The binder covered a patch where several of the target's strands met their neighbouring loops and the edge of a helix. This surface offered exposed backbone for hydrogen bonds, along with aromatic and other nonpolar side chains. The target was a DUF3515 domain-containing protein from Streptacidiphilus, possibly just one domain of it, and the binder was a 67-residue minibinder. Every structure here, and every gain, loss or tie, was computed rather than measured.

Target sequence: MTRIAAPFALTAATALLLTACGGGGGGRVPVAAPTTTGAVAQQCAALQKALPKTLMGLDRRDTTPAGDATAAWGDPAVTLRCGAGMPSVLDPHSKDYNPEGDNLSGAEIGGVCWASVHNPADKSFTFSSVDQQAIVEVYVPGAYFGRQSPLGELAGAVAKASPLDADRKFSCA

Starting binder: MKLGEPKKYKVILGGKKYDVEEIIIEKDGGLEIEVIGDDISAEKYRAALPLFFPDIDFADVSVKVKR

Predicted structure:
């Protein structure tokens, strides 16, 4: 006498959005493409053809959206955006304007004036070719901190693809 | 052991331009960078190393500022 009813096993199927976000190196790299027109679009197309198959010893990867204005290498990805704006720390209309801040540096590497913005919280760097007509933004994740920078490998292609901007706002000289 | 010739260049740190002379010295376990320049901090210079050393790894680099 007496029967015990079996409990129902409830499986919560959580959407696995997730977590493969480290991107195992399998998928296309999401990189926001700058809007480019005219001469800048032509310069970014020329740069795209000159970009190396490896950068910092990292293999090149496809980006999403696809196009001439973005590139990526490795996992975590080093990314490039051609036709980017000035760094927000150098933009007087930005709430982040801080041209004398400790995390902003600059130097000429391979004939290109690079502005560098360091994020000390995650050790990442964002480099911008701020004197070129097509500003090239290069993001290096903090995982690569202490490694050879990409700028020596990129400067020749950047200088060839995009001439100096006569109205440049930041000078390495 | 001193590696290569001293480099002279301009660097922008904290909104100021500096004329620097840089000497790379190989030491046991890594590299030491001697920076000769007026009123430059070792901490700021080290944070900007990715700009200045595109052709070497700096994982075991120490910075000493002279003058």
């Amino acid at each position: 006498m007496t029967r015990i009813a079996a409990p129902f096993a409830l499986t919560a199927a959580t959407a696995l959005l997730l977590t493969a976000c480290g991107g195992g190196g399998g998928g296309r790299v999401p990189v926001a493409a700058p809007t480019t027109t005219g001469a800048v679009a032509q310069q970014c197309a020329a740069l795209q053809k000159a970009l190396p198959k490896t950068l910092m010893g990292l293999d090149r990867r496809d980006t999403t959206p696809a196009g001439d204005a973005t590139a990526a290498w490795g996992d975590p990805a080093v990314t490039l955006r051609c036709g980017a704006g000035m760094p927000s720390v150098l933009d007087p209309h930005s709430k982040d304007y801080n041209p004398e801040g400790d995390n902003l540096s600059g130097a000429e590497i391979g004939g290109v004036c690079w502005a560098s913005v360091h994020n000390p919280a995650d050790k990442s760097f964002t480099f911008s070719s701020v004197d070129q007509q097509a500003i090239v933004e290069v993001y290096v994740p903090g995982a690569y901190f202490g490694r050879q920078s990409p700028l020596g490998e990129l400067a020749g292609a950047v200088a060839k693809a995009s001439p100096l901007d006569a109205d440049r706002k930041f000078s390495c000289a | 052991m001193k590696l290569g010739e001293p480099k002279k260049y301009k660097v922008i740190l904290g909104g100021k331009k500096y004329d620097v002379e840089e000497i790379i010295i190989e030491k046991d376990g890594g590299l030491e960078i001697e920076v000769i320049g007026d009123d430059i901090s070792a901490e700021k210079y080290r944070a900007a190393l990715p700009l200045f050393f595109p052709d070497i790894d700096f994982a075991d680099v120490s910075v000493k500022v002279k003058r």

Below, residues numbered up to 67 belong to the binder, and higher numbers to the target. In the starting model, the binder's first strand and the loop after it hydrogen-bonded to G106 and L104, its helix lay across F125 and F127, and a later loop followed G146 to Q148. A script chose the mutations, and each variant was built on and compared with the best design so far, called the incumbent.

## Variant 1: I56->E

I56, in the loop after the binder's helix, only grazed the target's Q148. With glutamate there, predicted affinity was essentially unchanged, and the starting design remained the incumbent. The variant could not be placed reliably on the target, so the tie was weak evidence that this position tolerated a charge.

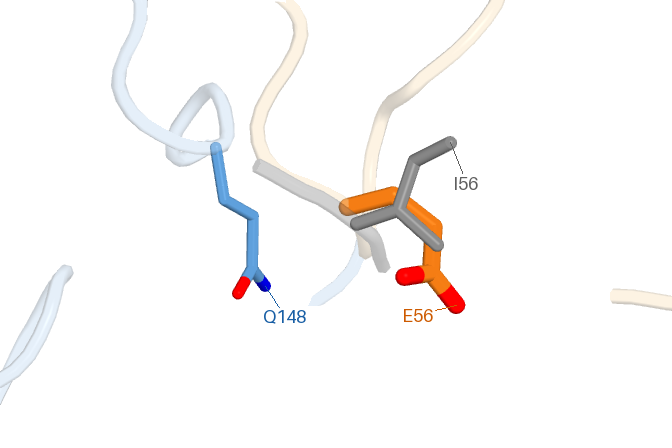
I56->E beside the target's Q148, with the old side chain in gray, the new one in orange and target residues in blue. Dashes in these pictures mark polar contacts in a single prediction; some don't hold up in repeat predictions, and the text doesn't count them.

## Variant 2: F52->M + D57->E

F52, on the helix, rested against A107, while D57 hydrogen-bonded to the backbone of Q148. The modelled interaction got weaker, and the pair was dropped. No dependable pose emerged. Losing the ring or lengthening the acid could each have disturbed the fit.

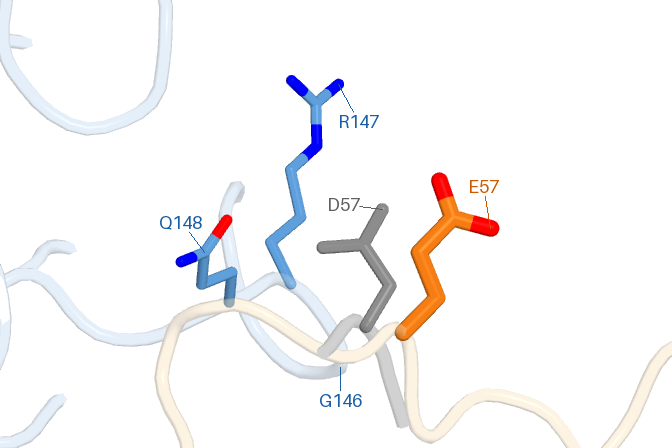
D57->E near target G146, R147 and Q148, with the variant laid onto the earlier design's pose.

## Variant 3: L51->V

The helix residue L51 lay against S105, G106, S116 and F127. Predicted affinity increased greatly, making this variant the incumbent. Valine kept S105, G106 and S116, gave up F127, and reached W114 and L151. Elsewhere, K44 settled against D102, F52 met S105, and P54 gained a backbone hydrogen bond with S149. The shorter side chain probably let the whole helix seat better.

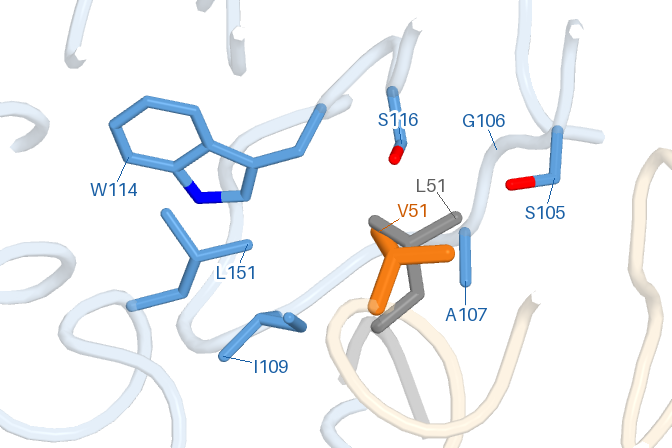
L51->V among target S105, G106, W114, S116 and L151, with the old binder laid onto the new pose.

## Variant 4: F52->I + F58->R

F52 now touched S105. The loop residue F58 nestled against F125, F145, G146 and R147, and shared a backbone hydrogen bond with G146. This variant was predicted to bind far more weakly and was discarded. I52 made no lasting contact, and V51 slipped from S105, W114 and S116 toward F127. R58 hydrogen-bonded to the backbone of G146 and R147 but lost both phenylalanines. A charged side chain plausibly suited that aromatic patch poorly, although the two mutations shared the result.

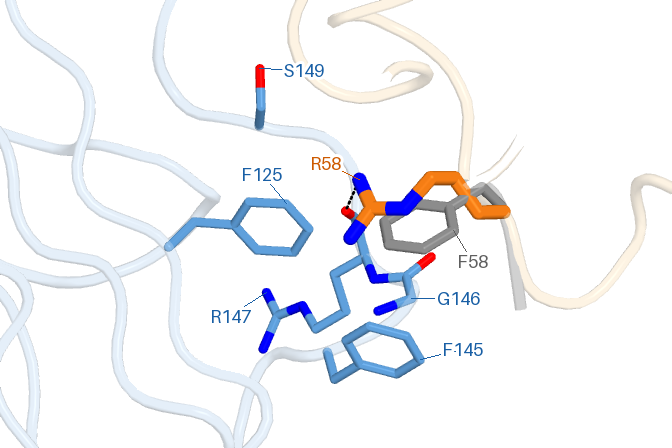
F58->R near target F125, F145, G146 and R147.

## Variant 5: F58->W

Here F58, with its contacts to F125, F145, G146 and R147, was changed alone. The modelled interaction got stronger, and W58 was carried forward. Tryptophan kept both phenylalanines and G146, and traded packing against R147 for a hydrogen bond to its backbone. The larger ring, which also carries a hydrogen-bond donor, seemed well matched to a nonpolar patch bordered by exposed backbone.

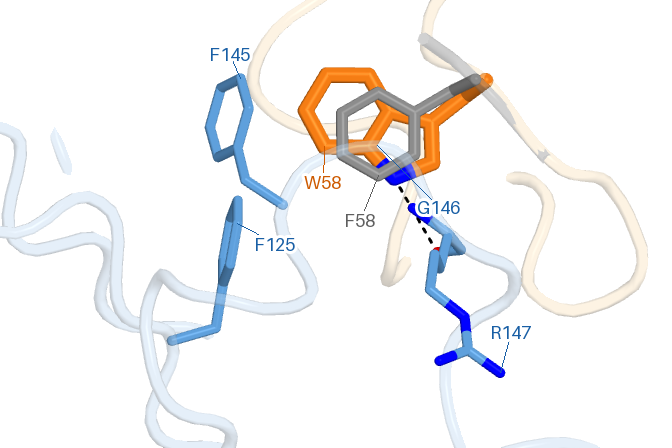
F58->W beside target F125, F145, G146 and R147.

## Variant 6: G14->A + I56->L + W58->Y

G14 shared a backbone hydrogen bond with L104, I56 skimmed R147 and Q148, and W58 occupied the aromatic patch. Predicted affinity held level, so the incumbent stayed. A14 kept its bond and touched D102, while L56 remained peripheral. Y58 lost F125 but lay against F145, G146 and R147 and hydrogen-bonded to G146. Another ring with a donor thus appeared workable, at least in this combination.

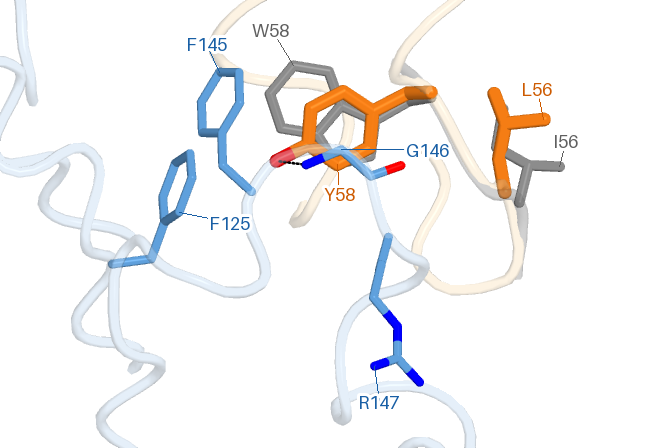
W58->Y and I56->L, with target F125, F145, G146 and R147.

## Variant 7: F52->L

F52 sat against S105 and A107. The leucine variant was predicted to bind more weakly and was set aside. L52 merely brushed A107, and its neighbour V51 shifted from S105 and S116 to A107 and F127. Leucine probably covered less of this shallow surface than the ring had, with too little gained in return.

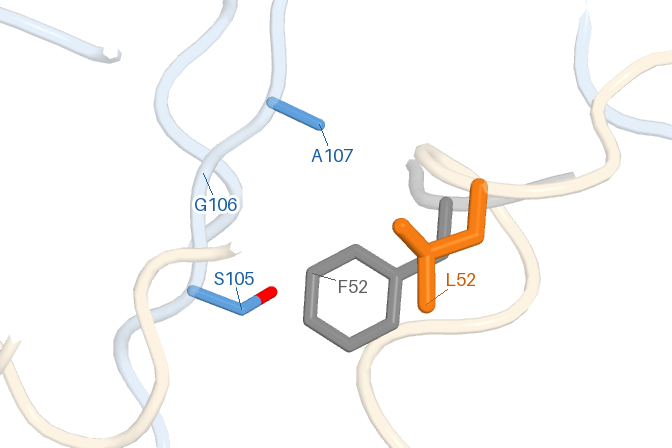
F52->L near target S105, G106 and A107.

## Variant 8: I56->L

I56 had only fleeting contact with R147 and Q148. Swapping in its isomer left the modelled interaction about the same, and the incumbent was kept. L56 formed a hydrogen bond with Q148, but through its backbone, which suggested that the side chain did little at the interface.

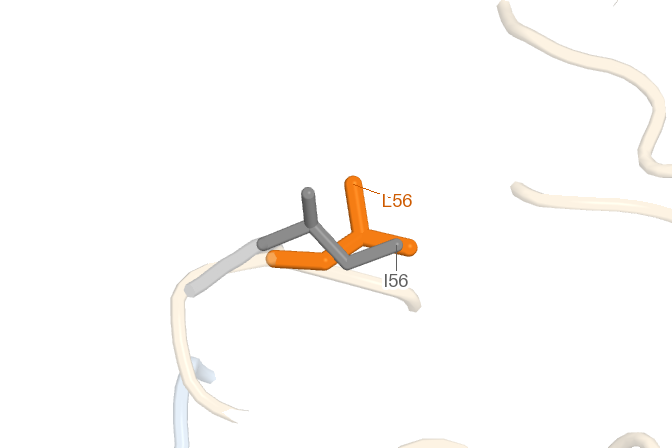
I56->L, with no target residue close enough to be drawn.

## Variant 9: K10->E

K10, on the first strand, leaned against A173, the last residue of the target chain. Predicted affinity decreased sharply, and lysine was retained. The variant had no trustworthy placement. One possible reason was repulsion between glutamate and the chain's terminal carboxylate, a charge that would be absent there if the natural protein continued further.

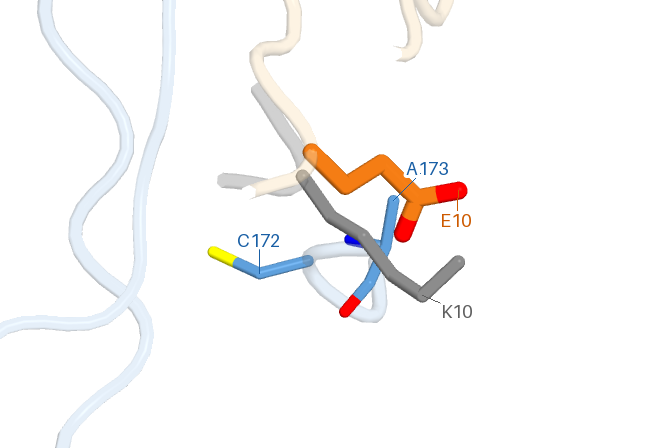
K10->E near target C172 and A173, with the variant laid onto the earlier design's pose.

## Variant 10: D55->L + D57->F

Both loop aspartates hydrogen-bonded with Q148, D55 through its own backbone and D57 to the target's. The modelled interaction got much weaker, and the pair was rejected. The binding pose became uncertain. Aspartates often stabilize turns, so two bulky nonpolar replacements may have reshaped this loop as well as removing polar groups.

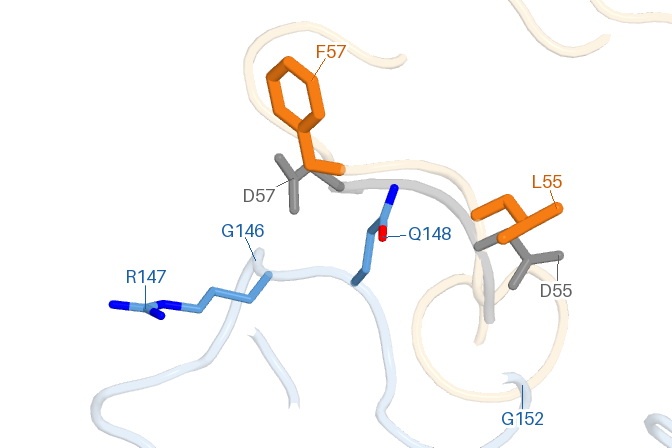
D55->L and D57->F near target G146, R147, Q148 and G152.

## Variant 11: A47->L + F52->I

On the helix, A47 hardly reached F125, while F52 contacted S105 and A107. This variant was predicted to bind more tightly and became the incumbent. L47 extended to H118 and F145, whereas I52 only grazed A107. V51 moved from S105 toward A107 and F127, I12 lost S105, and G15 lost a backbone bond with L104. Leucine filling space beside two target rings was the likeliest source of the gain, but neither mutation was tested alone.

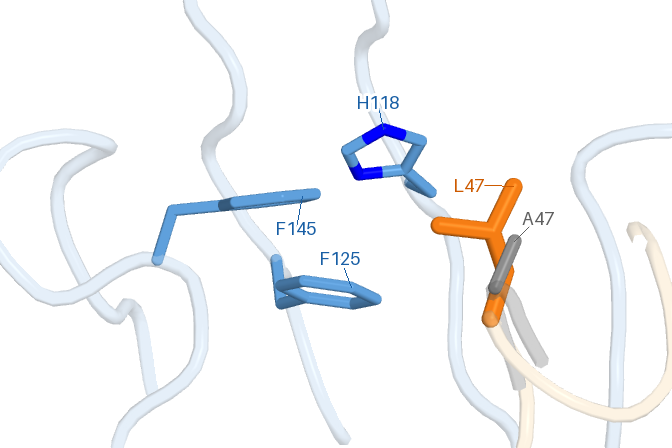
A47->L beside target H118, F125 and F145.

## Variant 12: G14->A

G14, in the loop after the first strand, held L104 through a backbone hydrogen bond. Predicted affinity scarcely moved, and glycine stayed. Alanine made the same bond, so its methyl group seemed to fit without contributing anything.

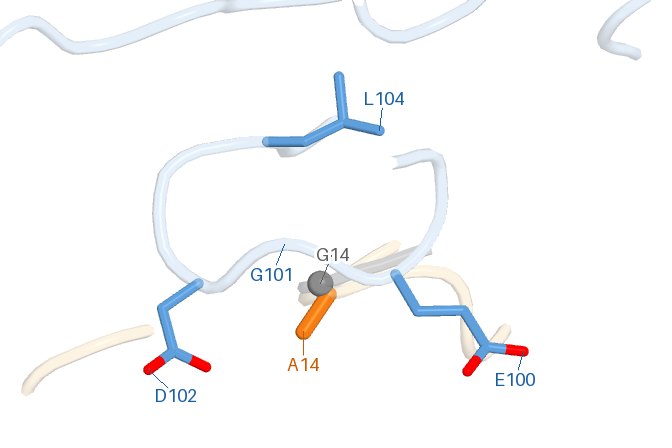
G14->A near target E100, G101, D102 and L104.

## Variant 13: I12->T + P50->K + V51->L

I12 paired with the backbone of G106 and lay against G106, F170 and C172. P50 covered F125 and F127 and hydrogen-bonded through its backbone to S149, while V51 met G106, A107 and F127. The variant was predicted to bind much more weakly and was abandoned. Its position on the target was unresolved. Two nonpolar contact residues had become polar or charged, and the earlier gain at position 51 had been reversed, so any of the three could have contributed.

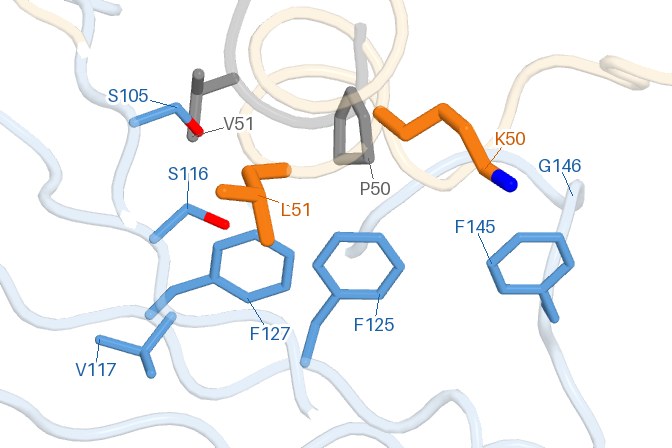
P50->K and V51->L near target S105, S116, F125 and F127, with the variant laid onto the earlier design's pose.

## Variant 14: V11->F + V51->A

V11, on the first strand, just reached G106, and V51 fitted against G106, A107 and F127. Predicted affinity decreased steeply, leaving the incumbent in place. F11 and A51 made only glancing contacts, while K10 lost A173, I12 lost its packing against G106, and K17 lost a hydrogen bond to S171. Alanine may have been too small for a site where leucine had seemed too large, though F11 could also have displaced the strand.

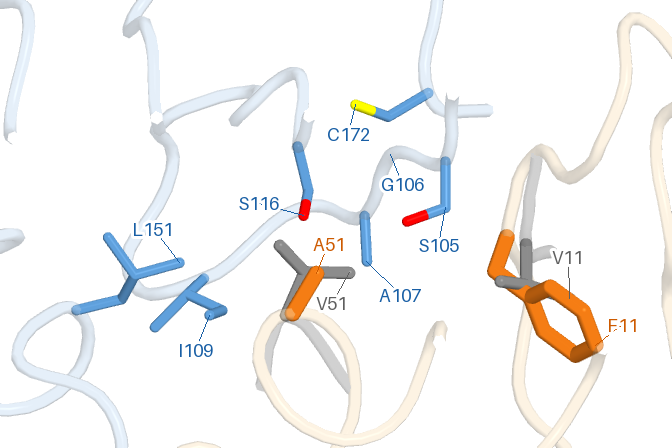
V51->A and V11->F near target G106, A107, I109, S116, L151 and C172.

## Variant 15: K10->E + P50->L + D55->Q

K10 touched A173, P50 sat against F125 and F127 with a backbone bond to S149, and D55 lightly brushed Q148 and G152. The modelled interaction got far weaker, and none of these mutations was kept. No convincing pose was found. K10->E had already caused a large predicted loss alone, so little could be learned about the other two.

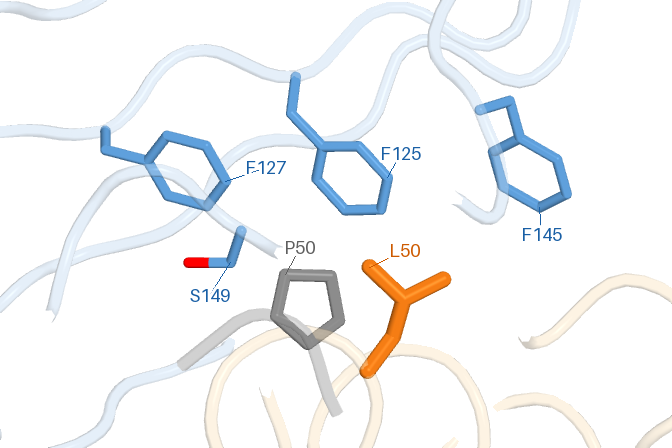
P50->L near target F125, F127, F145 and S149.

## Variant 16: I23->V + F53->I + I56->L

I23, on the second strand, and F53, just past the helix, had no persistent target contact. I56 shared a backbone hydrogen bond with Q148 in this model. Predicted affinity increased, and all three mutations entered the incumbent. V23 and I53 also stayed off the target, and L56 only skimmed R147 and Q148. These contacts did not explain the gain, which may have come from packing within the binder.

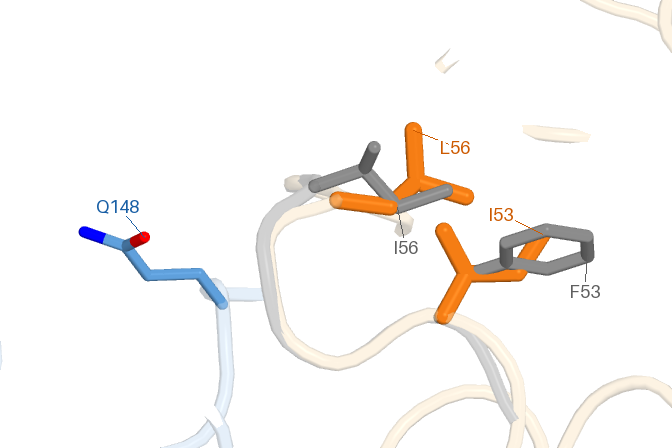
I56->L and F53->I, with target Q148.

## Variant 17: G14->A

G14 still made its backbone hydrogen bond with L104 in the new incumbent. With alanine, the modelled interaction was again about as strong, and the mutation was not adopted. The bond persisted, as expected for a contact that needed no side chain.

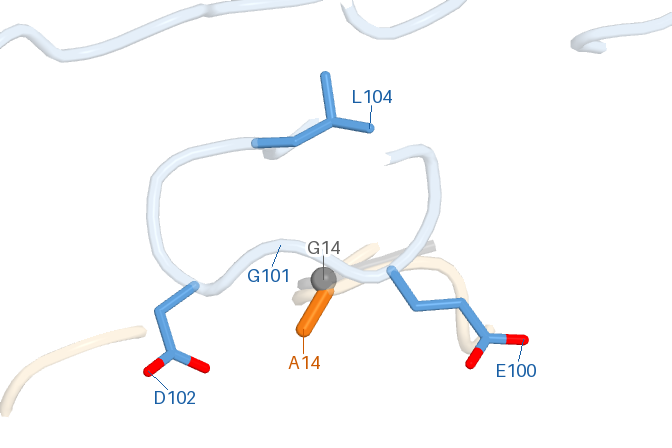
G14->A beside target E100, G101, D102 and L104.

## Variant 18: Y9->Q + G14->A + I25->V

Y9 and I25, on the first and second strands, did not consistently touch the target, while G14 bonded to L104. This variant was predicted to bind more tightly and took over as the incumbent. Q9 and V25 made no regular contact, A14 kept the bond, and K17 stopped resting against A173. The interface offered no explanation. Since G14->A alone had been neutral, an indirect effect of the strand mutations seemed plausible.

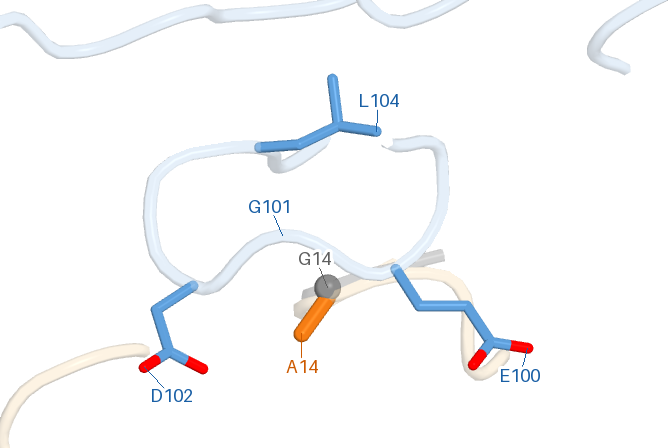
G14->A with target E100, G101, D102 and L104.

## Variant 19: A14->V + K44->A + W58->A

A14 bonded to L104, and the helix residue K44 lay against D102 in a salt bridge. W58 covered F125, F145 and G146 and hydrogen-bonded to the backbone of G146 and R147. Predicted affinity decreased heavily, and the incumbent stood. V14 kept its bond and touched D102, but A44 lost the target and A58 retained only the backbone bond with G146. P54 also lost L151, and L56 its bond with Q148. Removing the salt bridge and the ring probably did the damage, in unknown proportions.

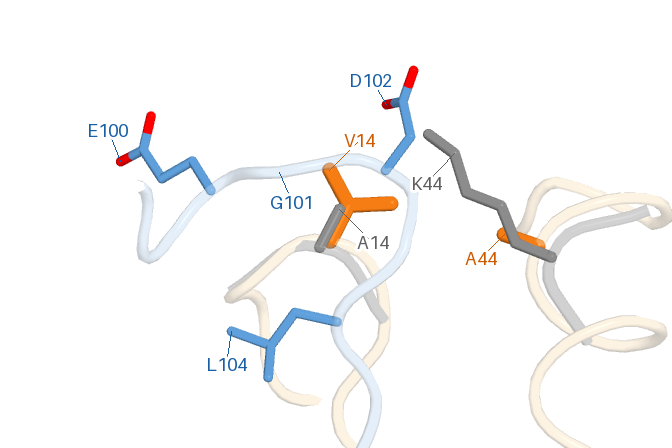
A14->V and K44->A near target E100, G101, D102 and L104.

## What the target wants

Variant 18 was the best design overall, with a confidently modelled interface and far higher predicted affinity than the start. It carried Y9->Q + G14->A + I23->V + I25->V + A47->L + L51->V + F52->I + F53->I + I56->L + F58->W.

Final binder: MKLGEPKKQKVILAGKKYDVEEVIVEKDGGLEIEVIGDDISAEKYRLALPVIIPDLDWADVSVKVKR

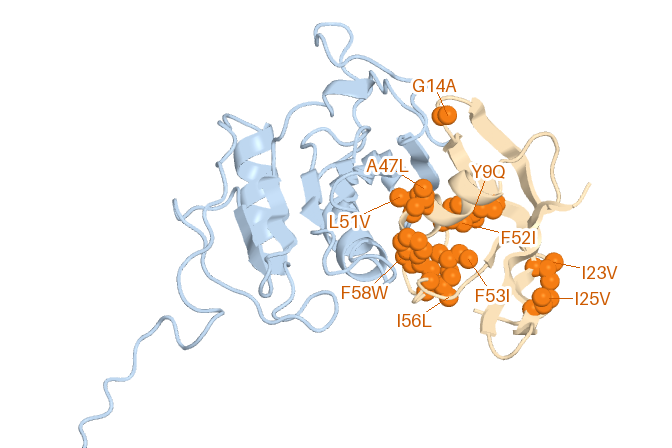
The final complex, with the target in pale blue, the binder in pale orange and side chains that differ from the start as orange spheres.

The predictions favored nonpolar side chains sized to the target's strands and aromatic patch. The clearest evidence was for a compact valine at binder position 51, against G106, A107 and F127, and a large aromatic, preferably tryptophan, at 58, against F125 and F145. Leucine at 47 reaching H118 and F145, proline at 50 over F125 and F127, and isoleucine at 12 beside F170 and C172 also belonged to the favored interface, though none was tested alone.

Around these, the models favored backbone hydrogen bonds from positions 12 and 14 to G106 and L104, and from the loop spanning 54 to 59 to the target's G146 to S149. Polar support came from K44 pairing with D102, K17 bonding to S171 and A173, and D57 bonding to Q148. Position 14 accepted glycine or alanine, and 56 isoleucine or leucine.

The predictions argued against glutamate at 10, leucine at 51, and leucine replacing phenylalanine at 52. On evidence from combined mutations only, they also discouraged alanine at 51, arginine or alanine at 58, polar or charged residues at 12 and 50, removal of K44, and bulky nonpolar replacements for D55 and D57.